A minibinder against a Prevotellaceae DUF4410 domain-containing protein

The starting design is a 65-residue minibinder that lays its second and third helices against its target, a DUF4410 domain-containing protein from Prevotellaceae.

Target sequence: MKRIFVAIAAIFSSLSMLAGSDVEFVKGNACIIEEPKNCSVEVTFKNLSIEGKPYMQYLKERGEQNVADWDKDIKAAIDEFVKEFNSDNKKGLKVNRGQTDKSDYRMVIDLKKMDLGSGAASVLIGFGAGGVRMYCDITVYEGKNPVAVLKGDGVNGGSGYTESKRLRDAFEEMAEDTVKTLKRACKNSK

Starting design: MELTPAEERFVAAVKARARAKGVDADTPGVRLFIDFVIEDHREDGNPNPLHKAPTIADEVVRASQ

In silico complex, binder last:
């Protein structure tokens, strides 16, 4: 009797996890979230597609100034990630932009795919609002060793009316979800 | 809302591109959307959004199809 209930509960817990977060814990030591150590954050996008195109092609088709804006927009987005992460995790791991040589851990957010959404759709149609959808791998390293791996699977960036604001909102959401997912995975591993 | 000369050029550029792609850019909805875009740029301290006009126009065109 108790074995059947345990199996049913495990199935429901798995279904609940699939519905609850756009950031999934894949493997490793989630309890790094509780360690009062420093972690640098960097973003890579070598293989990023935006709206189905390589990111540099997408940006250049909009004009050369959009290429220059990308560096600024990504830096601002990383800053939103850092701010939200540290706000949600006041005790334990702290993240920062840069300072890799002074940090115990290095978080690499590798952007794979991004749908930038449409502010116009929100206003002109009124539903199906088009926030950013962001797909990424998040790996935390200690030295060369990956110690925690997560996946962003359609992280939503909200409803800003500029691409840069939607991108910042997506990184803010990703930070919140990363903290929550690591805390939950750590708790479950104990 | 009162626009700066740079913002007026932005509005004109958005509308010109949307019209070239077959969209009626003089609707209240399109104007409302462009106003929201301008407000977001102002909030970010970005006084000249002109180079973003192709992106914004293409959003208008996609939403109208």
């Amino acid at each position: 009797m108790k074995r059947i209930f345990v199996a049913i509960a495990a199935i429901f817990s798995s279904l609940s996890m699939l519905a609850g977060s756009d950031v999934e814990f894949v493997k490793g030591n989630a309890c790094i979230i509780e360690e009062p150590k420093n972690c640098s954050v960097e973003v890579t996008f070598k293989n990023l597609s935006i709206e189905g195109k390589p990111y540099m092609q997408y940006l250049k088709e909009r004009g050369e100034q959009n290429v220059a804006d990308w560096d600024k927009d990504i830096k601002a987005a990383i800053d939103e990630f850092v701010k939200e992460f540290n706000s949600d995790n006041k005790k334990g791991l702290k993240v920062n932009r840069g300072q890799t040589d002074k940090s115990d851990y290095r978080m690499v957010i590798d952007l794979k795919k991004m749908d930038l959404g449409s502010g116009a759709a929100s206003v002109l149609i009124g539903f199906g609002a088009g926030g950013v959808r962001m797909y990424c791998d998040i790996t935390v390293y200690e030295g060369k060793n990956p110690v925690a791996v997560l996946k962003g699977d359609g992280v939503n960036g909200g409803s800003g009316y500029t691409e840069s604001k939607r991108l910042r909102d997506a990184f803010e959401e990703m930070a919140e979800d990363t903290v929550k997912t690591l805390k939950r995975a750590c708790k479950n591993s104990k | 809302m009162e626009l700066t000369p740079a913002e007026e050029r932005f509005v004109a550029a958005v509308k010109a591109r949307a019209r070239a792609k077959g969209v009626d850019a003089d609707t209240p909805g399109v104007r409302l959307f462009i106003d929201f875009v301008i407000e977001d740029h102002r909030e970010d301290g970005n006084p000249n959004p002109l180079h973003k006009a192709p992106t914004i126009a293409d959003e208008v065109v996609r939403a109208s199809q």

The structures and binding effects here are computed, not measured, and may be mistaken.

On binder helix 2, F33 lies against the target's G119, A120, V123 and Y161, while D40, E43 and D44 face the target's positively charged K165 and R168. On helix 3, H51 and K52 reach target D69, and E59 meets target R166 and the backbone of G119 and A120. Each mutant is built on the incumbent, the best design so far, and replaces it only by ranking higher.

Problem: Binder D40 rests against target Y161, hydrogen-bonds to its backbone and forms a salt bridge with K165. What does D40->Y do?

Solution: The mutation is expected to hurt, and the mutant cannot be placed reliably on the target. Tyrosine removes the negative charge and may be too bulky for this polar spot.

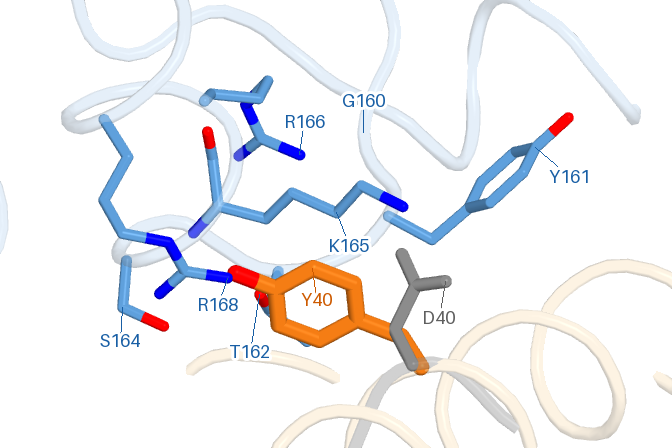
D40->Y is overlaid on the earlier design's pose near target Y161, T162 and K165, with the old side chain gray, the new one orange and target residues blue. In every panel, a dashed line is a polar contact in that particular model; the text follows the consensus of the predictions, so the two can differ.

Problem: Binder D40 engages target Y161 and K165, H51 touches target Q65 and hydrogen-bonds to D69, and T55 touches target E163. How do D40->E, H51->A and T55->V fare together?

Solution: The mutant ranks about level, so the incumbent stays. E40 adds hydrogen bonds to target T162 and V55 meets target R62, but A51 gives up target D69, and binder E43 loses its salt bridge to K165. Gains and losses may cancel.

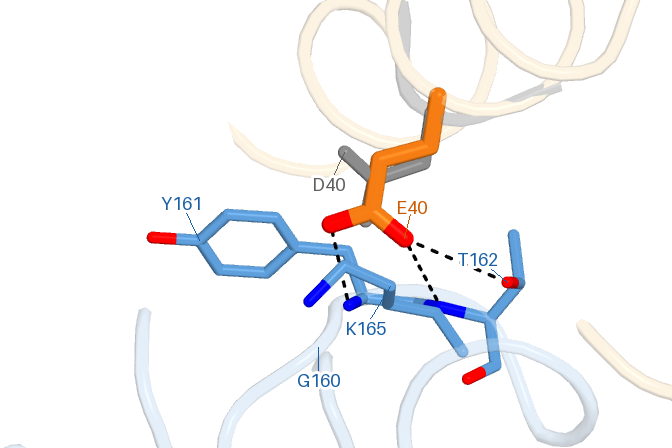
D40->E is shown with target G160, Y161, T162 and K165.

Problem: Binder F33 sits among target G119, A120, V123 and Y161, and H51 reaches target Q65 and D69. What follows from F33->H with H51->A?

Solution: The pair is predicted to destabilize the complex greatly, leaving no dependable arrangement. Since H51->A was tolerated in the previous combination, suspicion falls on putting polar histidine against a largely nonpolar patch.

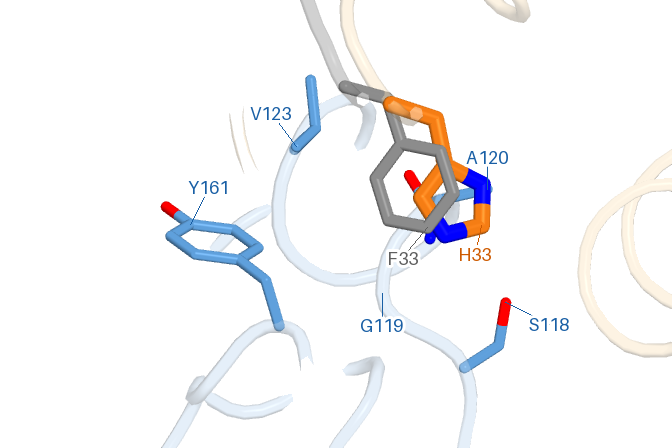
F33->H is shown with target S118, G119, A120, V123 and Y161.

Problem: Binder E59 hydrogen-bonds to the target backbone at G119 and A120 and pairs with R166, but lies near negative E163. Binder R62 is close to the target's own R62. What about E59->M with R62->M?

Solution: This mutant ranks far lower, and its placement is uncertain. Methionines remove the like-charge pairings, but losing the glutamate's hydrogen bonds and salt bridge probably costs more.

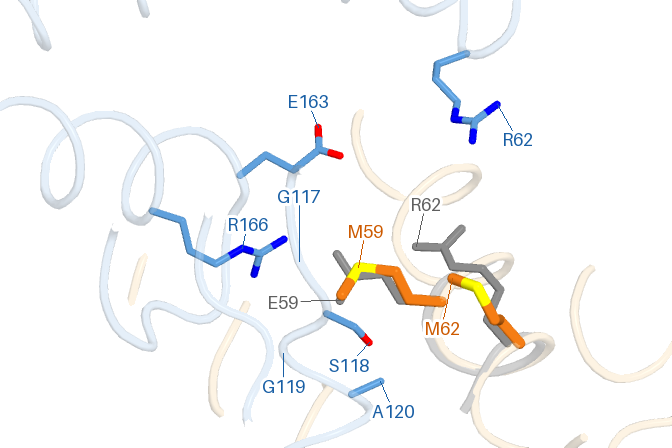
E59->M and R62->M are overlaid on the earlier design's pose near target R62, G119, A120, E163 and R166.

Problem: Binder F33 covers the target patch around V123 and Y161, T55 touches target E163, and A63 touches target A120 and L124. What do F33->H, T55->V and A63->L do?

Solution: They are predicted to diminish binding sharply, and no clear binding mode emerges. Histidine is again a plausible cause, although the larger leucine could also crowd the interface.

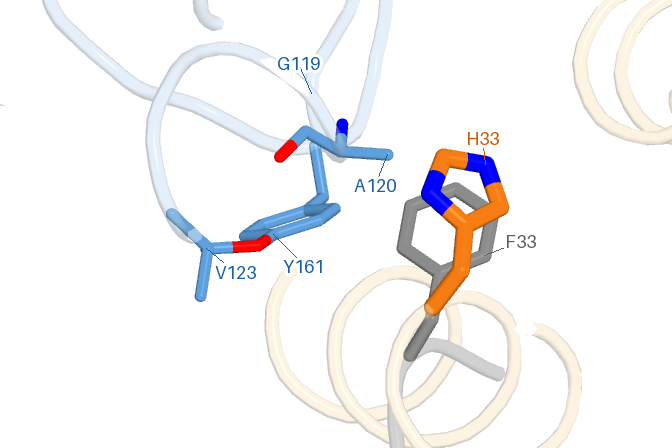
F33->H appears beside target G119, A120, V123 and Y161.

Problem: Suppose binder position 33 stays hydrophobic but shrinks. How does F33->V fare against target G119, A120, V123 and Y161?

Solution: By itself it is expected to hurt badly, with no trustworthy model of the complex. Hydrophobicity alone seems insufficient, as short, branched valine probably cannot span the surface the ring covers.

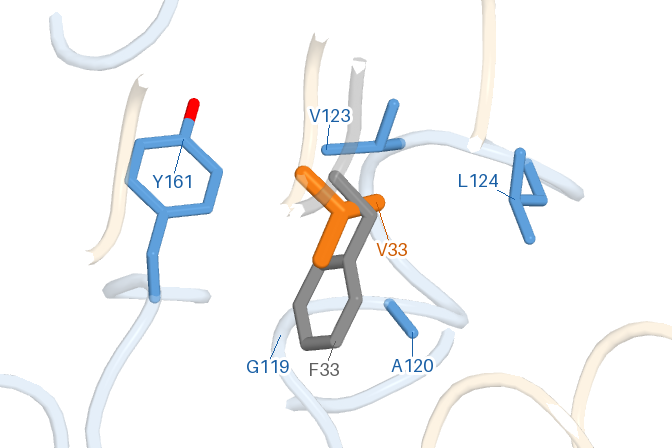
F33->V is shown with target G119, A120, V123, L124 and Y161.

Problem: Binder D40 still meets target Y161 and K165, and T55 meets target E163. What happens with D40->E and T55->I?

Solution: The mutant ranks higher and becomes the incumbent. E40 hydrogen-bonds to the backbone of target Y161 and T162 and to the T162 side chain, while I55 leans on target R62. Binder E59 gains contact with target S118 and the two R62 residues separate, though binder E43 loses its salt bridge. Glutamate's extra reach and isoleucine's nonpolar surface may both contribute.

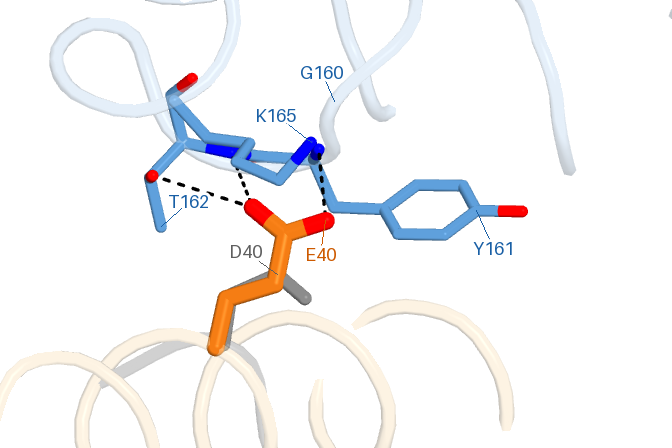
D40->E appears beside target G160, Y161, T162 and K165.

Problem: Binder G29 only grazes target V123 and L124. What comes of adding a side chain with G29->L?

Solution: Predicted binding is essentially unchanged, and the mutation is not kept. L29 settles against target L124, but binder L32 loses target V123, apparently trading one nonpolar contact for another.

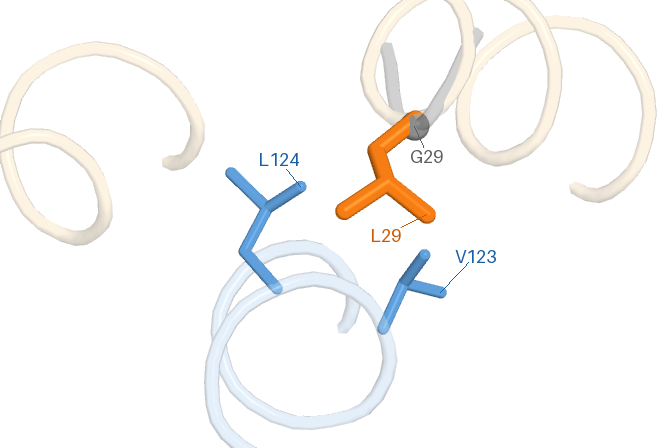
G29->L is shown with target V123 and L124.

Problem: Binder E40 hydrogen-bonds to target Y161 and T162, while A63 lies against target A120 and L124. How do E40->D and A63->S compare?

Solution: Together they are predicted to destabilize the complex. S63 adds contact with target I125 and a hydrogen bond to the A121 backbone, but D40 falls short of target T162. That loss may explain the result, as may the cost of placing a hydroxyl among nonpolar residues.

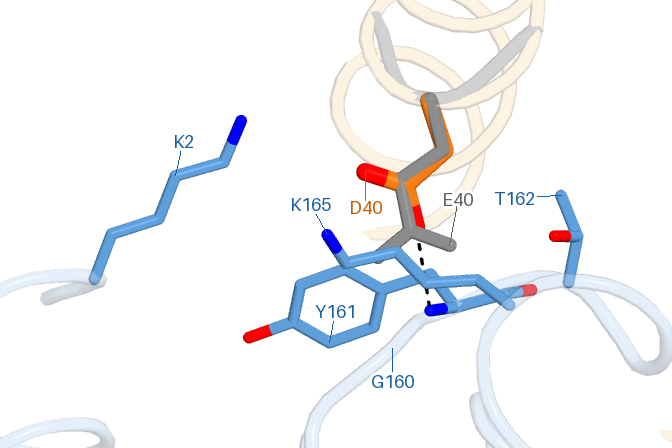
E40->D is shown with target G160, Y161, T162 and K165.

Problem: Binder H41 rests on target T162. What does H41->Y change?

Solution: It is predicted to boost binding and joins the incumbent. Y41 touches the same threonine, so the contacts offer no clear explanation, though the larger ring may cover it better.

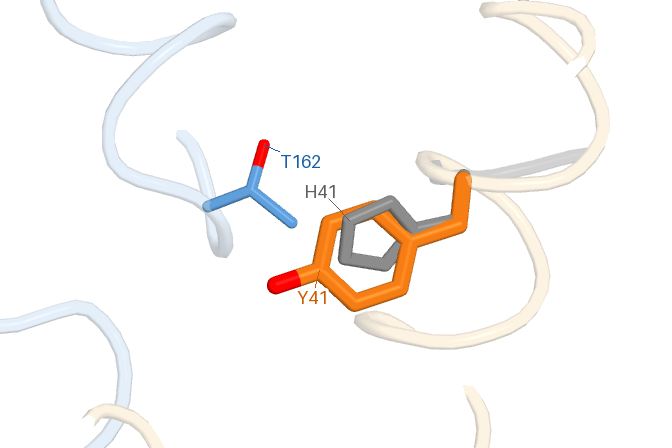
H41->Y is shown with target T162.

Problem: Binder L32 touches target V123, and F36 touches both V123 and Y161. What if they become more polar through L32->E and F36->Y?

Solution: The ranking hardly moves, and the incumbent stands. Both new side chains keep the old partners, suggesting that these positions can accommodate polar tips.

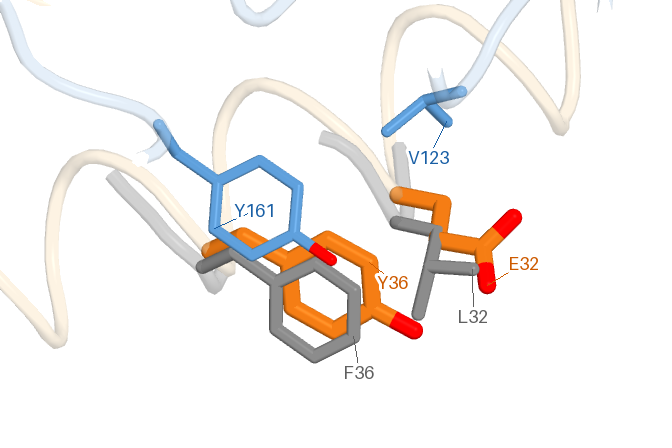
F36->Y and L32->E are shown with target V123 and Y161.

Problem: Binder F36 spans target V123 and Y161, while D44 now hydrogen-bonds to target S164 as well as pairing with R168. What do F36->V and D44->A do?

Solution: They are expected to hurt. V36 retains only target Y161, A44 makes no lasting contact, and binder F33 slips off Y161. The missing polar bonds and looser fit around the tyrosine are both plausible causes.

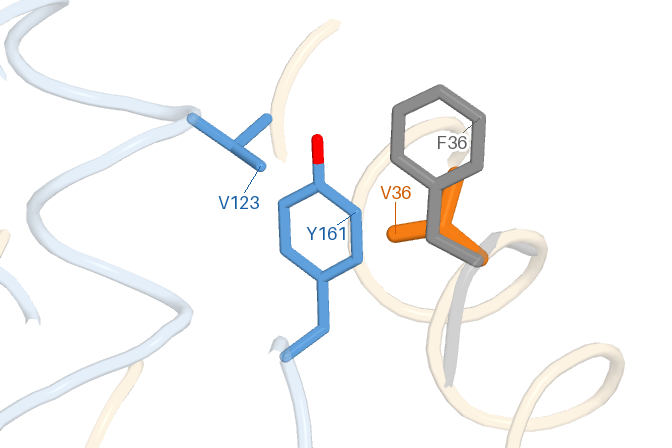
F36->V is shown with target V123 and Y161.

Problem: Binder A18 in helix 1 and N46 in a loop have no persistent target partners, whereas F36 meets target V123 and Y161. How do A18->V, F36->R and N46->L fare?

Solution: They are predicted to stabilize the complex, and all three are carried forward. R36 keeps target Y161 but not V123, and V18 and L46 remain without steady partners. These contacts do not explain the gain, and no single mutation can take the credit.

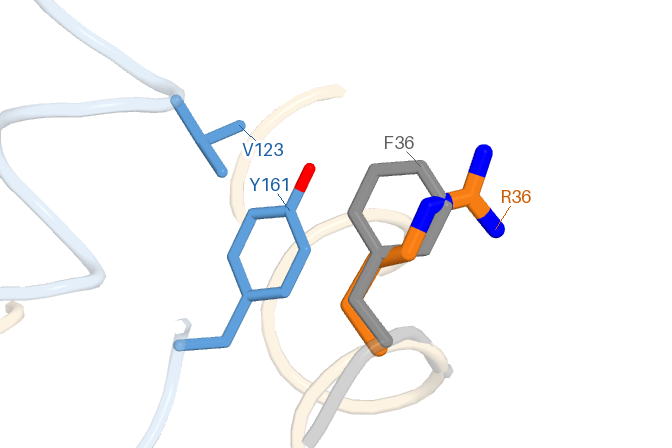
F36->R is shown with target V123 and Y161.

Problem: Binder F33 still lies on target G119, A120, V123 and Y161. What happens with the flexible, nonpolar replacement F33->M?

Solution: The mutant ranks lower. M33 keeps target G119, A120 and V123 but misses Y161, and several polar contacts elsewhere rearrange. The setback is milder than with valine, suggesting that length recovers part of what the aromatic ring provides.

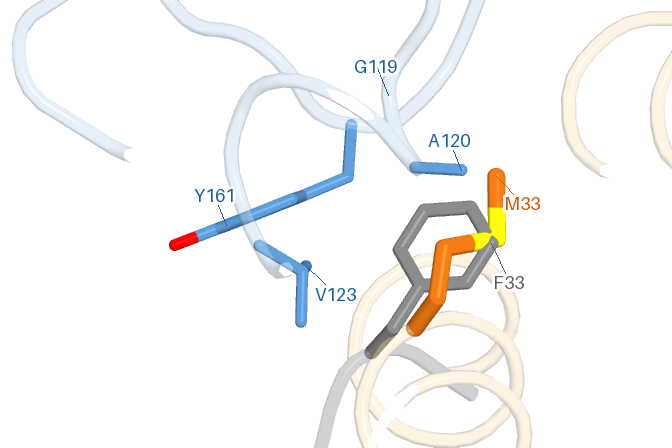
F33->M is shown with target G119, A120, V123 and Y161.

Problem: Binder F33 bridges target V123 and Y161, Y41 touches target T162, and E59 engages target S118, G119, A120 and R166. What follows from F33->T, Y41->R and E59->V?

Solution: The combination is predicted to diminish binding greatly, and the binder has no reliable placement. Losing the ring at 33 and the carboxylate at 59 fits earlier setbacks, but each mutation's share is unknown.

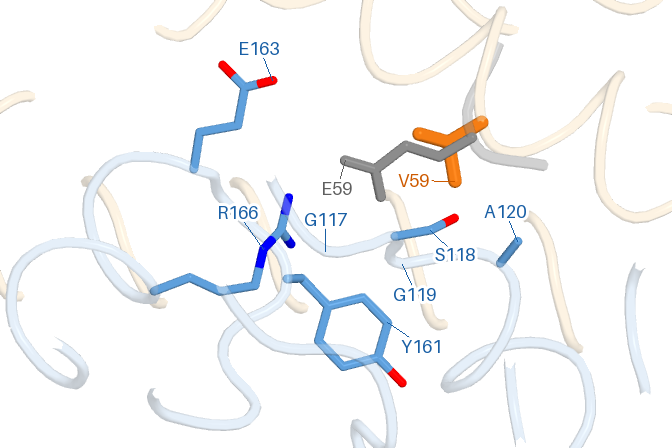
E59->V is shown with target S118, G119, A120, E163 and R166.

Problem: Binder I55 leans on target R62, and V60 just brushes target A120. What do I55->R and V60->Y bring?

Solution: They are expected to hurt. R55 hydrogen-bonds to target Y58 and Y60 lies against target A120 and L124, but R55 also puts positive charge beside target R62. Binder F33 loses target Y161, and E59 loses its bond to target A120. Repulsion and disturbed anchors probably outweigh the additions.

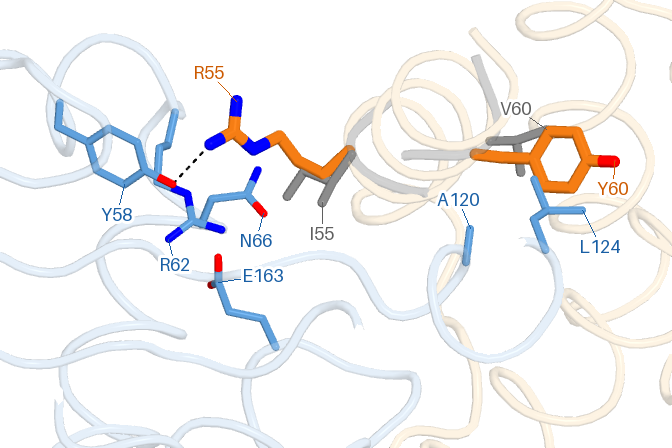
I55->R and V60->Y are shown with target Y58, R62, A120 and L124.

Problem: Binder H51 touches target Q65 and hydrogen-bonds to target D69. How does H51->E fare?

Solution: It is predicted to destabilize the complex. E51 keeps target Q65 but loses the bond to D69. Because alanine also lost that bond in a level-ranking combination, negative charge near the aspartate may be part of the cost.

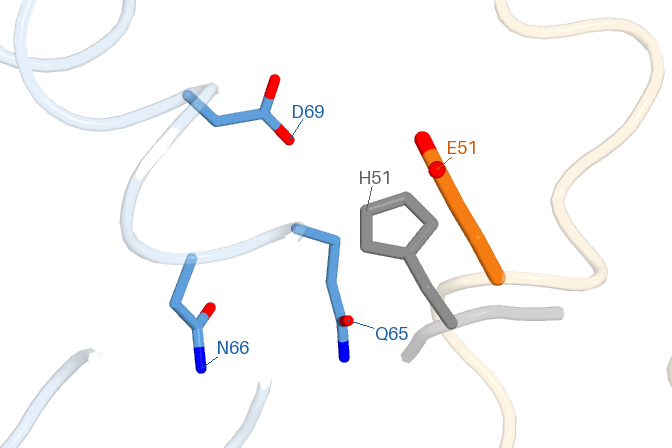
H51->E is shown with target Q65, N66 and D69.

Problem: Binder F33 covers the target's V123 and Y161 patch, K52 hydrogen-bonds to target N66 and pairs with D69, and the binder's Q65 has no regular partner. What about F33->M, K52->N and Q65->Y?

Solution: The mutant ranks far lower, with no convincing binding mode. The drop exceeds that for F33->M alone, plausibly because asparagine cannot replace lysine's salt bridge, although Q65->Y could contribute.

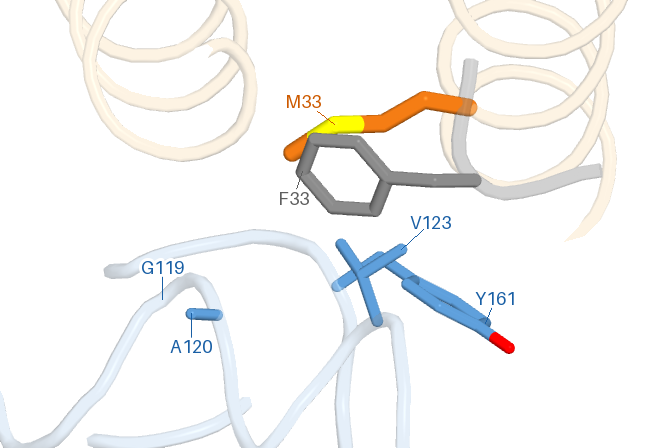
F33->M appears beside target G119, A120, V123 and Y161.

The best design overall carries A18->V, F36->R, D40->E, H41->Y, N46->L and T55->I. It ranks far higher than the start, and its interface is predicted with confidence.

Final design: MELTPAEERFVAAVKARVRAKGVDADTPGVRLFIDRVIEEYREDGLPNPLHKAPIIADEVVRASQ

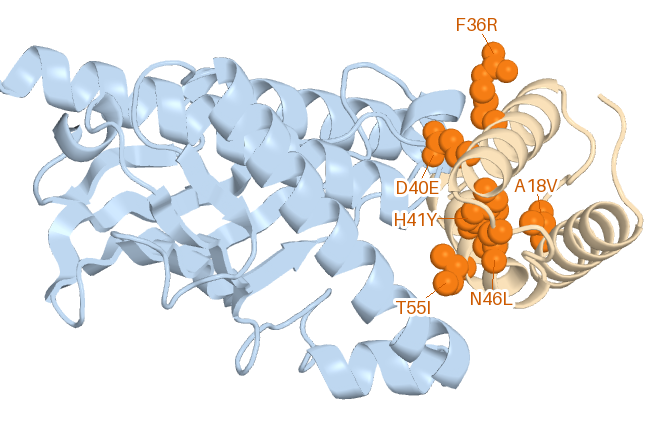
The whole final complex shows the target in pale blue and the binder in pale orange, with side chains that differ from the start as orange spheres.

On binder helix 2, the predictions favor phenylalanine at 33, spanning target G119, A120, V123 and Y161, and tyrosine at 41 against target T162. Single mutations support both choices. Combined mutants suggest glutamate at 40, long enough to hydrogen-bond along the target's Y161 and T162 loop, and aspartate at 44 facing target S164 and R168. Position 36 appears to accept large side chains, aromatic or charged, beside target Y161.

On helix 3, the predictions favor histidine over glutamate at 51, near target D69. Less directly, they support lysine at 52 for the same aspartate, nonpolar isoleucine at 55 against target R62, and glutamate at 59 for the target backbone and R166. They argue against small or polar residues at 33, a bulky ring at 40, new like charges beside target R62 or D69, and extra contacts gained at the expense of these anchors.